Client: Which surface of the target does this nanobody cover?

Consultant: A largely helical face of an EthD domain-containing protein from Chloroflexota, along with nearby loops and hydrophobic strand residues. Every complex here is a model, and every outcome is a prediction drawn from it rather than a measurement.

Client: Here are the starting sequences, each numbered sequentially, without an antibody numbering scheme.

Target: MHKLVILVEPLDDEQAFDDIWPHFLHLSERMPGLQREATCRVEDVLYGRYQLAFIHELYFESAAAIQAAMISPDGQAAGELLQKMTAGRMTLLIADHKEDELENIRKYHQPANSDDRTRRA

Nanobody: DVQLVESGGGLVQPGGSLRLSCAASGRTLSDYNMGWFRQAPGKEREFIGAIIWSSGETYYALSEKGRFTISRDNSKNTLYLQMNSLRPEDTAVYYCAAFEGRRIWFGVEPYWGQGTLVTVSS

Here is the predicted structure of the unmutated complex.
């Protein structure tokens, strides 16, 4: 699975960005091949040279699906709006997304009272 | 720079077939994603489908329902659109466009061909 990742820097007018964001979602959600999306507001940068305020991820079957979506009319309109909303203070990247399945995570978290073990010993 | 010239348009009867060509010059298309579009009189430009030139992987707008096929010939630096079972509503000017793969949304605008007219009429 591949994703288009939008990393947005802190903006001078965050309210203007927030006001337009629903229109961006309307356009981007209509892109062909989109499977899911995720939005994160960055609460704290713990280490690094770069400041980021906002992360949005758009999931597709492949990098080719991302590229096709980006040249579609809705994709082109979404990208144009994104450039306007951020005044170019963002980074776009394509990533090969891999994640562990929730069932595997649940298996390793059962059934012990694991949240107590660091303080009770 | 990339220069694109579409050809193969013309008058065709309903139910007929037509193959459009988009010849590219100036640069190879290996760094580009190619799309086919069309525009009927008084309507907005419509996306038909795309091909990732390096891999040959294709993607189509759902409205096409398998009537149109996009292909390429690397040796001729040429993109094709095979159109089958043509209908009067397919009448439009057909365009190819080249999108630079790393800067699809920002930077240089895509390169557009001049278009080729397809008329589907009895």
């Amino acid at each position: 699975m591949h994703k288009l990742v939008i990393l947005v820097e802190p903006l001078d007018d965050e309210q203007a960005f927030d006001d337009i964001w629903p229109h961006f979602l309307h356009l981007s959600e209509r892109m062909p091949g989109l499977q899911r999306e995720a939005t994160c507001r960055v609460e704290d940068v713990l280490y690094g040279r770069y400041q980021l305020a906002f992360i949005h991820e758009l999931y597709f079957e492949s990098a080719a699906a991302i590229q096709a979506a980006m040249i579609s009319p809705d994709g082109q309109a979404a990208g144009e709006l994104l450039q306007k909303m951020t005044a170019g203070r963002m980074t776009l990247l394509i990533a090969d997304h891999k994640e562990d399945e929730l069932e595997n995570i649940r298996k390793y978290h059962q059934p012990a009272n694991s949240d107590d073990r660091t303080r009770r010993a | 720079d990339v220069q694109l010239v579409e050809s193969g348009g013309g008058l065709v009867q309903p139910g007929g077939s037509l193959r459009l060509s988009c010849a590219a010059s100036g640069r190879t298309l290996s760094d580009y994603n190619m799309g086919w579009f069309r525009q009927a009189p008084g309507k907005e430009r419509e996306f038909i489908g795309a091909i990732i030139w390096s891999s040959g992987e294709t993607y189509y707008a759902l409205s096409e329902k398998g009537r149109f096929t996009i292909s390429r010939d690397n040796s001729k630096n040429t993109l094709y659109l095979q159109m089958n079972s043509l209908r009067p509503e397919d009448t439009a000017v057909y365009y190819c466009a080249a999108f630079e793969g790393r800067r699809i949304w920002f930077g240089v605008e895509p390169y557009w061909g001049q278009g080729t007219l397809v008329t589907v009429s009895s």

The first step is Gly35→Val in the binder's CDR1. How does it fare?

Consultant: Gly35 only grazes the target's Ile71. The variant is level with the start by the score. Valine also just grazes Ile71, so the extra bulk seems to add little. The start remains the incumbent, the best design so far, on which each step builds.

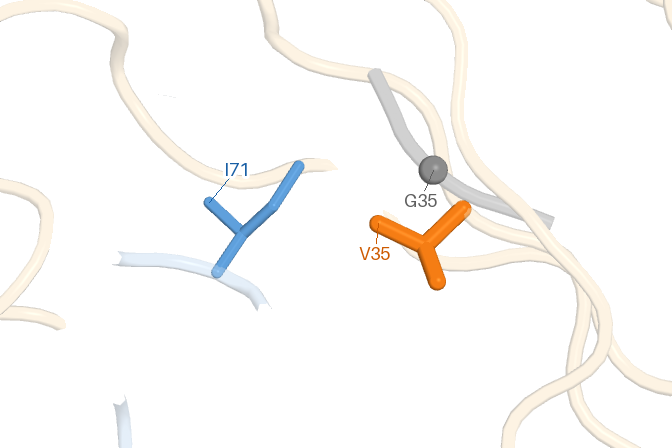
Gly35→Val beside target Ile71, with the old residue in gray, the new one in orange and the target in blue. Dashes in these pictures mark polar contacts in a single prediction; a bond that most other predictions lack is treated as absent in the text.

Client: What about Ala50→Arg + Trp105→Leu?

Consultant: Ala50 in CDR2 rests on target Ala68 and Ile71. Trp105 in CDR3 sits among target Leu4, Met31, Met70, Gly75, Gly79, Leu82 and Leu92, hydrogen-bonding to the backbones of Met70 and Gly75. The pair is inferior by the score and is dropped. No reliable pose emerges; a bulky charge on a nonpolar patch or an underfilled pocket could be responsible.

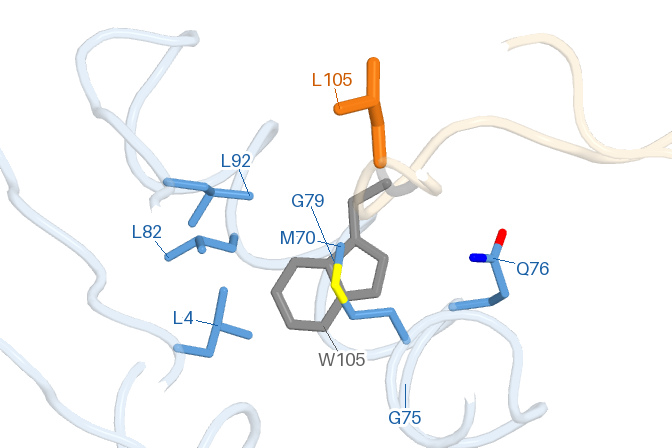
Trp105→Leu among target Leu4, Met70, Gly75, Leu82 and Leu92.

Client: And Glu57→Ser + Phe106→Leu?

Consultant: Glu57 in CDR2 hydrogen-bonds to target Ser62 and touches Ala64, while Phe106 in CDR3 lies against target Gln83, Met90 and Leu92. By the score it is a tie, so the incumbent stays. Both new residues make only glancing contact, which suggests the original contacts contribute little.

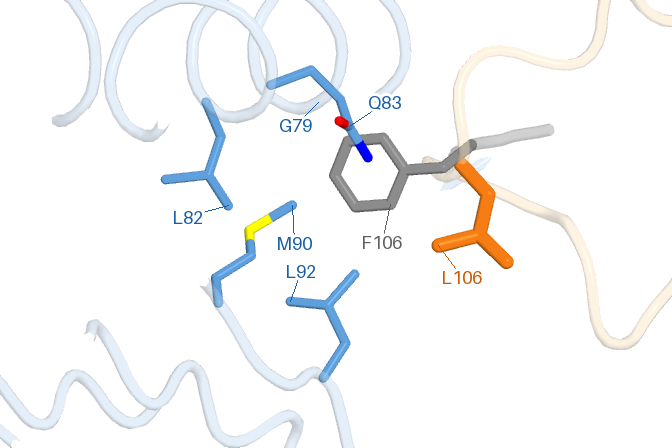
Phe106→Leu near target Gln83, Met90 and Leu92.

Client: How does Asn33→Thr + Trp105→Gln compare?

Consultant: Asn33 in CDR1 touches and hydrogen-bonds to target Gln67, and Trp105 occupies its pocket. This variant is inferior by the score and is set aside. Its placement is uncertain. Polar glutamine probably suits the leucine and methionine lining poorly, though the two substitutions cannot be separated.

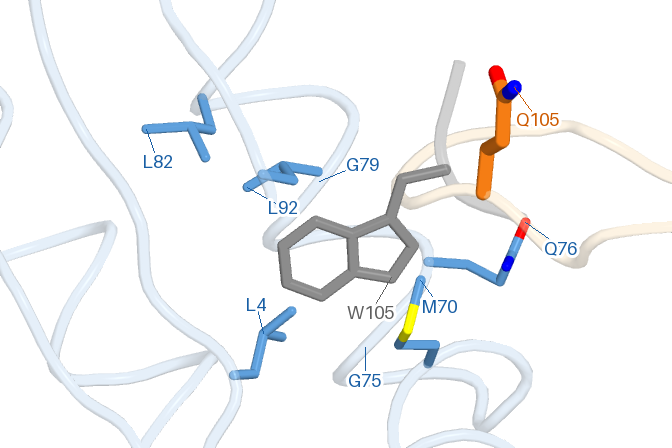
Trp105→Gln among target Leu4, Met70, Gly75, Leu82 and Leu92.

Client: What does Ile104→Ala do?

Consultant: Ile104 in CDR3 contacts target Gln67, Met70 and Ile71, and its backbone hydrogen-bonds to Gln76. Alanine is superior by the score and enters the incumbent. It keeps the backbone bond and gives up the packing, so the contacts do not explain the gain.

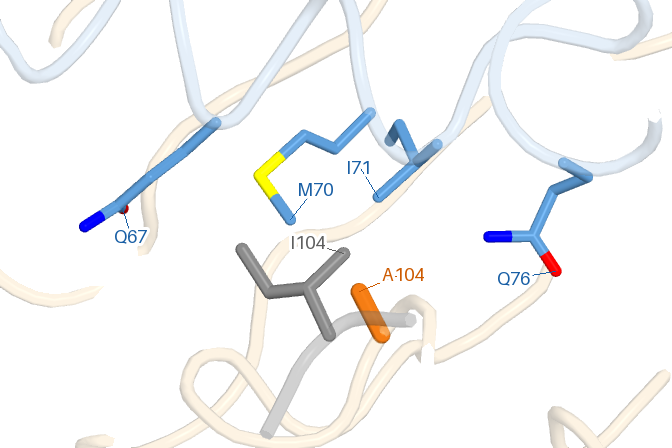
Ile104→Ala beside target Gln67, Met70, Ile71 and Gln76.

Client: And Ile52→Lys?

Consultant: Ile52 in CDR2 leans on target Ala64 and Gln67. Lysine is far inferior by the score, so isoleucine stays. There is no dependable pose to inspect, but a long, charged side chain plausibly fits badly this close to the helix.

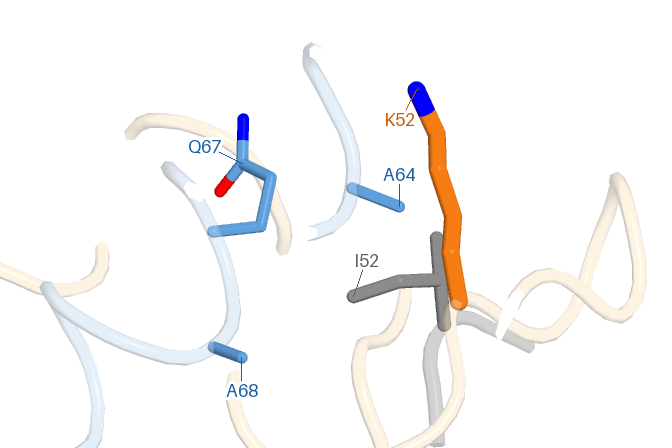
Ile52→Lys near target Ala64, Gln67 and Ala68.

Client: What happens with Asn33→Val?

Consultant: Asn33 still has its hydrogen bond to target Gln67. The score rates valine far superior, and it is carried forward. Val33 packs against both Gln67 and Ile71, and the binder's Trp105 adds a contact with target Ala78. Nonpolar packing here may be worth more than a hydrogen bond that competes with water.

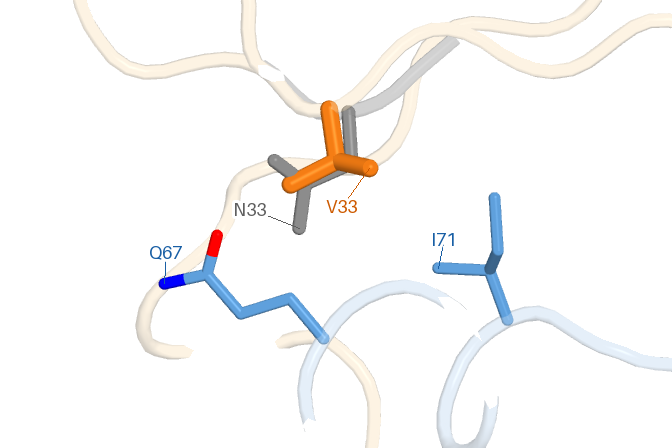
Asn33→Val beside target Gln67 and Ile71.

Client: How about Ala50→Met?

Consultant: In this incumbent, Ala50 touches only target Ala68. Methionine is superior by the score and is kept. It stretches across target Ala64, Gln67, Ala68 and Ile71, so its flexible, nonpolar chain probably fills space that alanine leaves empty.

Other contacts shift too. Binder Val33 loses its packing, and binder Tyr59 leaves target Pro32. Binder Glu44 gains a salt bridge to target Arg30 but approaches the like-charged Asp74.

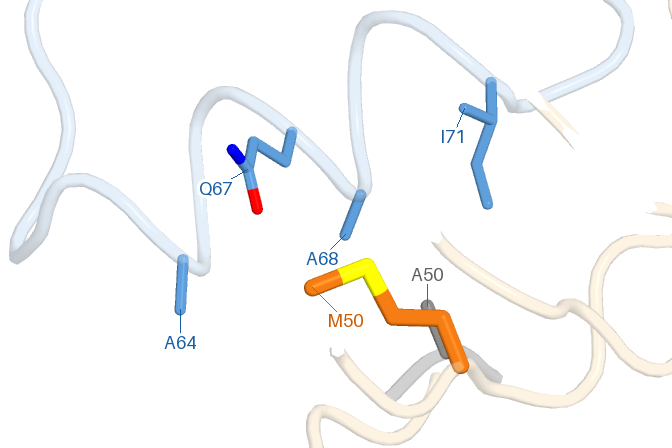
Ala50→Met with target Ala64, Gln67, Ala68 and Ile71.

Client: What comes of Phe99→Val?

Consultant: Phe99 in CDR3 lies against target Ile71 and Gln76. By the score, valine is far inferior, and the incumbent stands. No trustworthy pose results; a short, branched side chain presumably cannot reach the surface that the ring covers.

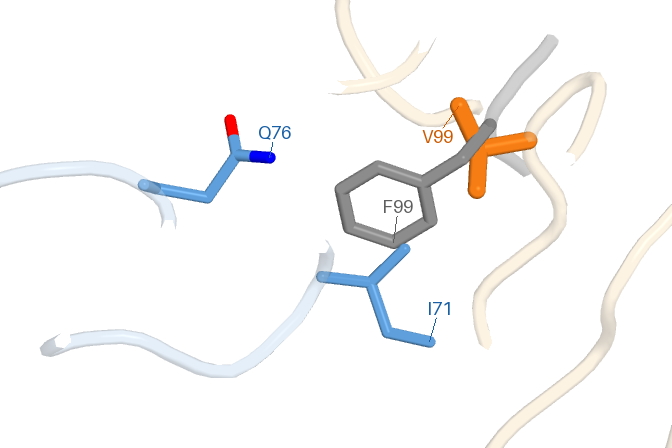
Phe99→Val near target Ile71 and Gln76.

Client: And Phe106→Tyr?

Consultant: Phe106 contacts target Gln83, Met90 and Leu92. The score is about unchanged, so phenylalanine stays. Tyrosine retains only the Leu92 contact, while binder Trp105 picks up target Phe24. The exact packing at position 106 again seems unimportant.

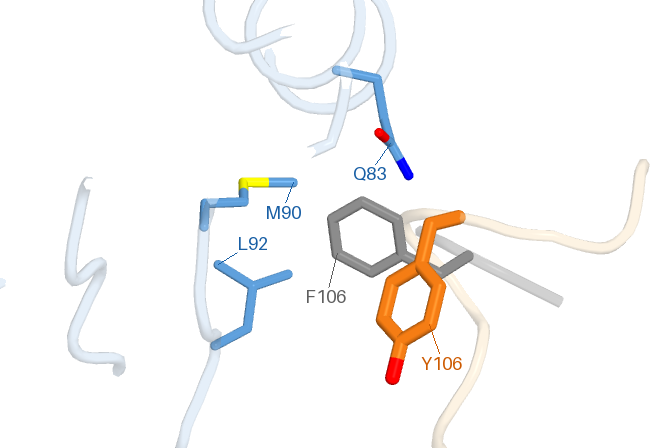
Phe106→Tyr near target Gln83, Met90 and Leu92.

Client: How does Gly101→Tyr + Ala104→Ile fare?

Consultant: Both are in CDR3. Gly101 brushes target Gln67, and Ala104 makes the backbone bond to target Gln76. Together the substitutions are superior by the score, and both are carried forward. Tyr101 rests on Gln67, while Ile104 meets target Met70 and Ile71 without that backbone bond. Binder Phe106 gains a backbone hydrogen bond to target Gln83 and leaves Met90.

Broader coverage of the helix may explain the gain. Alanine is the preferred residue at 104 in the earlier background, so either tyrosine outweighs a cost or the new surroundings suit isoleucine. This step cannot tell us which.

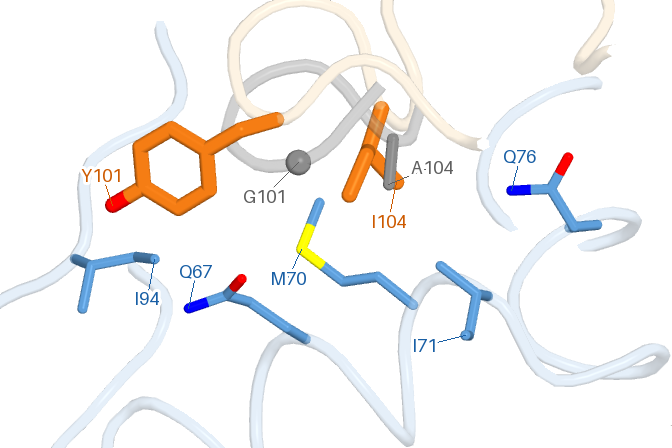
Gly101→Tyr + Ala104→Ile with target Gln67, Met70, Ile71, Gln76 and Ile94.

Client: What about Phe106→Leu on its own?

Consultant: Phe106 now engages target Gln83 through its backbone. Leucine is on a par by the score and is not adopted. It only skims Gln83, so even that hydrogen bond appears dispensable.

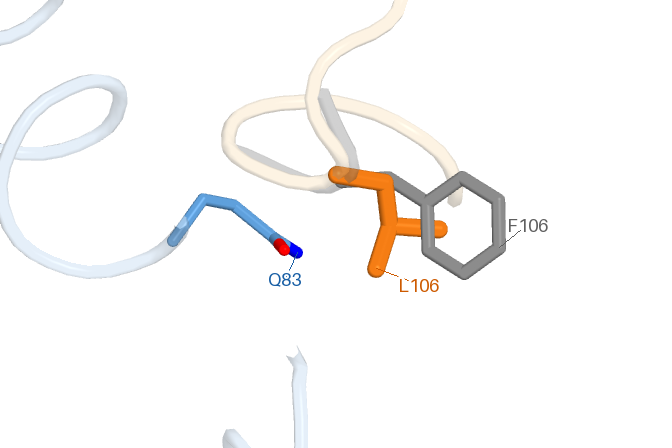
Phe106→Leu beside target Gln83.

Client: And Tyr59→Trp + Phe99→Leu?

Consultant: Tyr59 in CDR2 covers target Ala65 and Ala68, and Phe99 covers target Ile71 and Gln76. The pair is far inferior by the score and is discarded. Trp59 keeps the tyrosine's contacts, adds target Pro32, Gly33 and Ala64, and hydrogen-bonds to Glu61, whereas Leu99 scarcely reaches its partners. Given the result with valine, losing the ring at 99 is the likelier cause, although Trp59 is not tested alone.

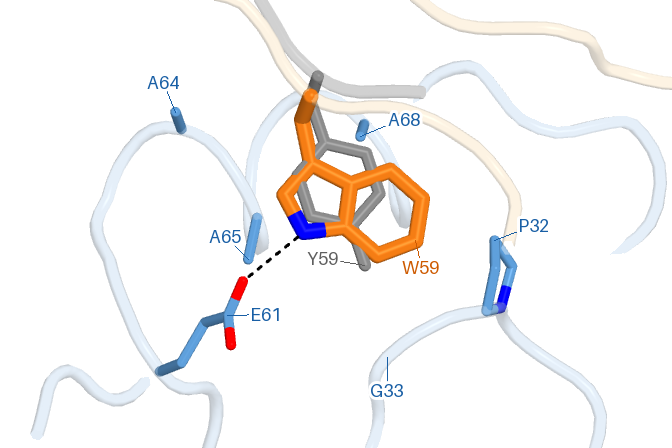
Tyr59→Trp with target Pro32, Gly33, Glu61, Ala64, Ala65 and Ala68.

Client: What does Trp105→Leu do by itself?

Consultant: Trp105 fills its pocket, now including target Phe24 and Ala78. It bonds to the Met70 and Gly75 backbones and, through its own backbone, to Gln83. Leucine is inferior by the score, so tryptophan stays. Only contacts with Met70 and Leu92 survive. Leucine is probably too small for the pocket, and it lacks the indole's hydrogen-bond donor.

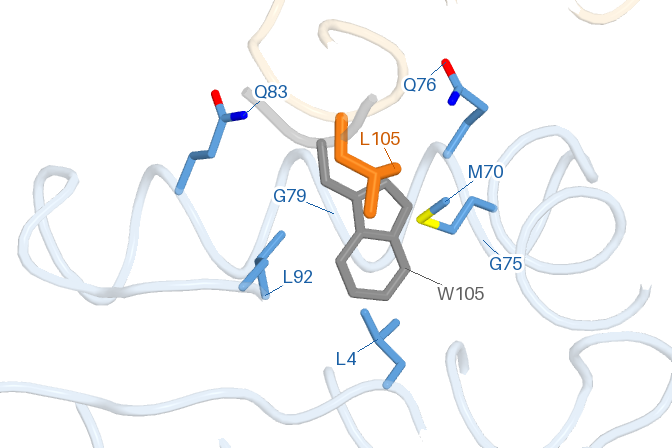
Trp105→Leu among target Leu4, Met70, Gly75, Gln83 and Leu92.

Client: How does Phe99→Tyr compare?

Consultant: Phe99 again starts against target Ile71 and Gln76. The score rates tyrosine inferior, and it is not kept. Its ring touches the same residues, although binder Trp105 loses target Phe24. The contacts explain little here; the hydroxyl may be awkward to accommodate.

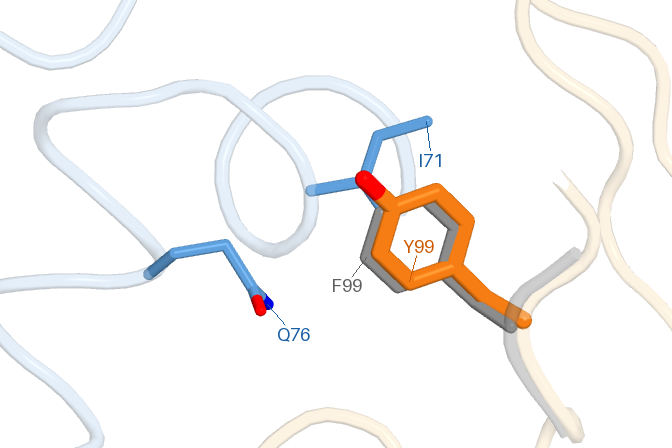
Phe99→Tyr near target Ile71 and Gln76.

Client: And Ile52→Val + Tyr101→Arg?

Consultant: Ile52 touches target Ala64 and Gln67, and Tyr101 also rests on Gln67. The variant is about equal by the score, leaving the incumbent in place. Val52 hardly reaches Gln67, but Arg101 packs against it and binder Val33 regains contact with it. Both positions seem to allow some variation, unless the effects cancel.

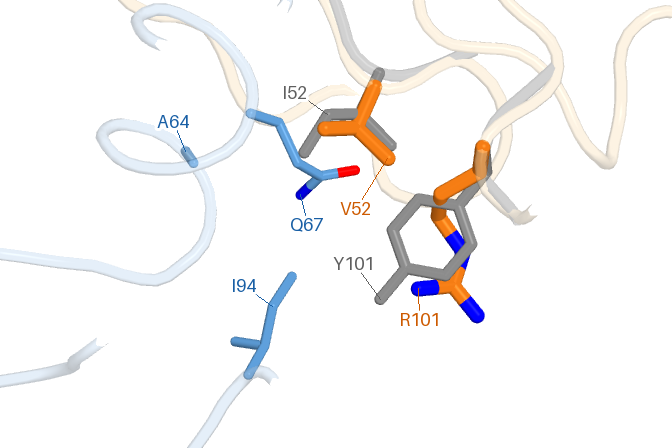
Ile52→Val + Tyr101→Arg with target Ala64, Gln67 and Ile94.

Client: Where does that leave the design?

Consultant: The best overall is the start with Asn33→Val + Ala50→Met + Gly101→Tyr, position 104 having returned to isoleucine. It is far superior to the start by the score, and its interface is modelled with confidence.

Final sequence: DVQLVESGGGLVQPGGSLRLSCAASGRTLSDYVMGWFRQAPGKEREFIGMIIWSSGETYYALSEKGRFTISRDNSKNTLYLQMNSLRPEDTAVYYCAAFEYRRIWFGVEPYWGQGTLVTVSS

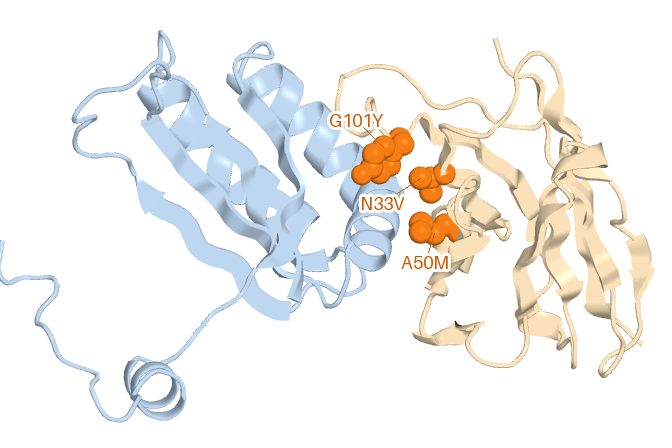
The whole final complex, with the target in pale blue, the binder in pale orange and side chains that differ from the start as orange spheres.

Client: What does this target want from a binder?

Consultant: The predictions favor mostly nonpolar coverage of the target helix from Ala64 to Ile71, anchored by two aromatic residues in CDR3. Binder position 99 prefers phenylalanine against target Ile71 and Gln76. Position 105 prefers tryptophan, which fills the hydrophobic pocket and bonds to the target's backbone.

Around those anchors, they favor a small hydrophobic residue, valine, at binder position 33, although its direct packing is absent from the final model, and a longer flexible one, methionine, at 50. Tyrosine at 101 and isoleucine at 104 are favored as a pair. Position 52 appears to suit a branched nonpolar side chain, while 35, 57 and 106 tolerate the substitutions tried.

The predictions argue against shrinking either anchor, adding a hydroxyl at 99 or placing lysine at 52. Arginine at 50 and glutamine at 105 are also suspect, though each appears only alongside another substitution.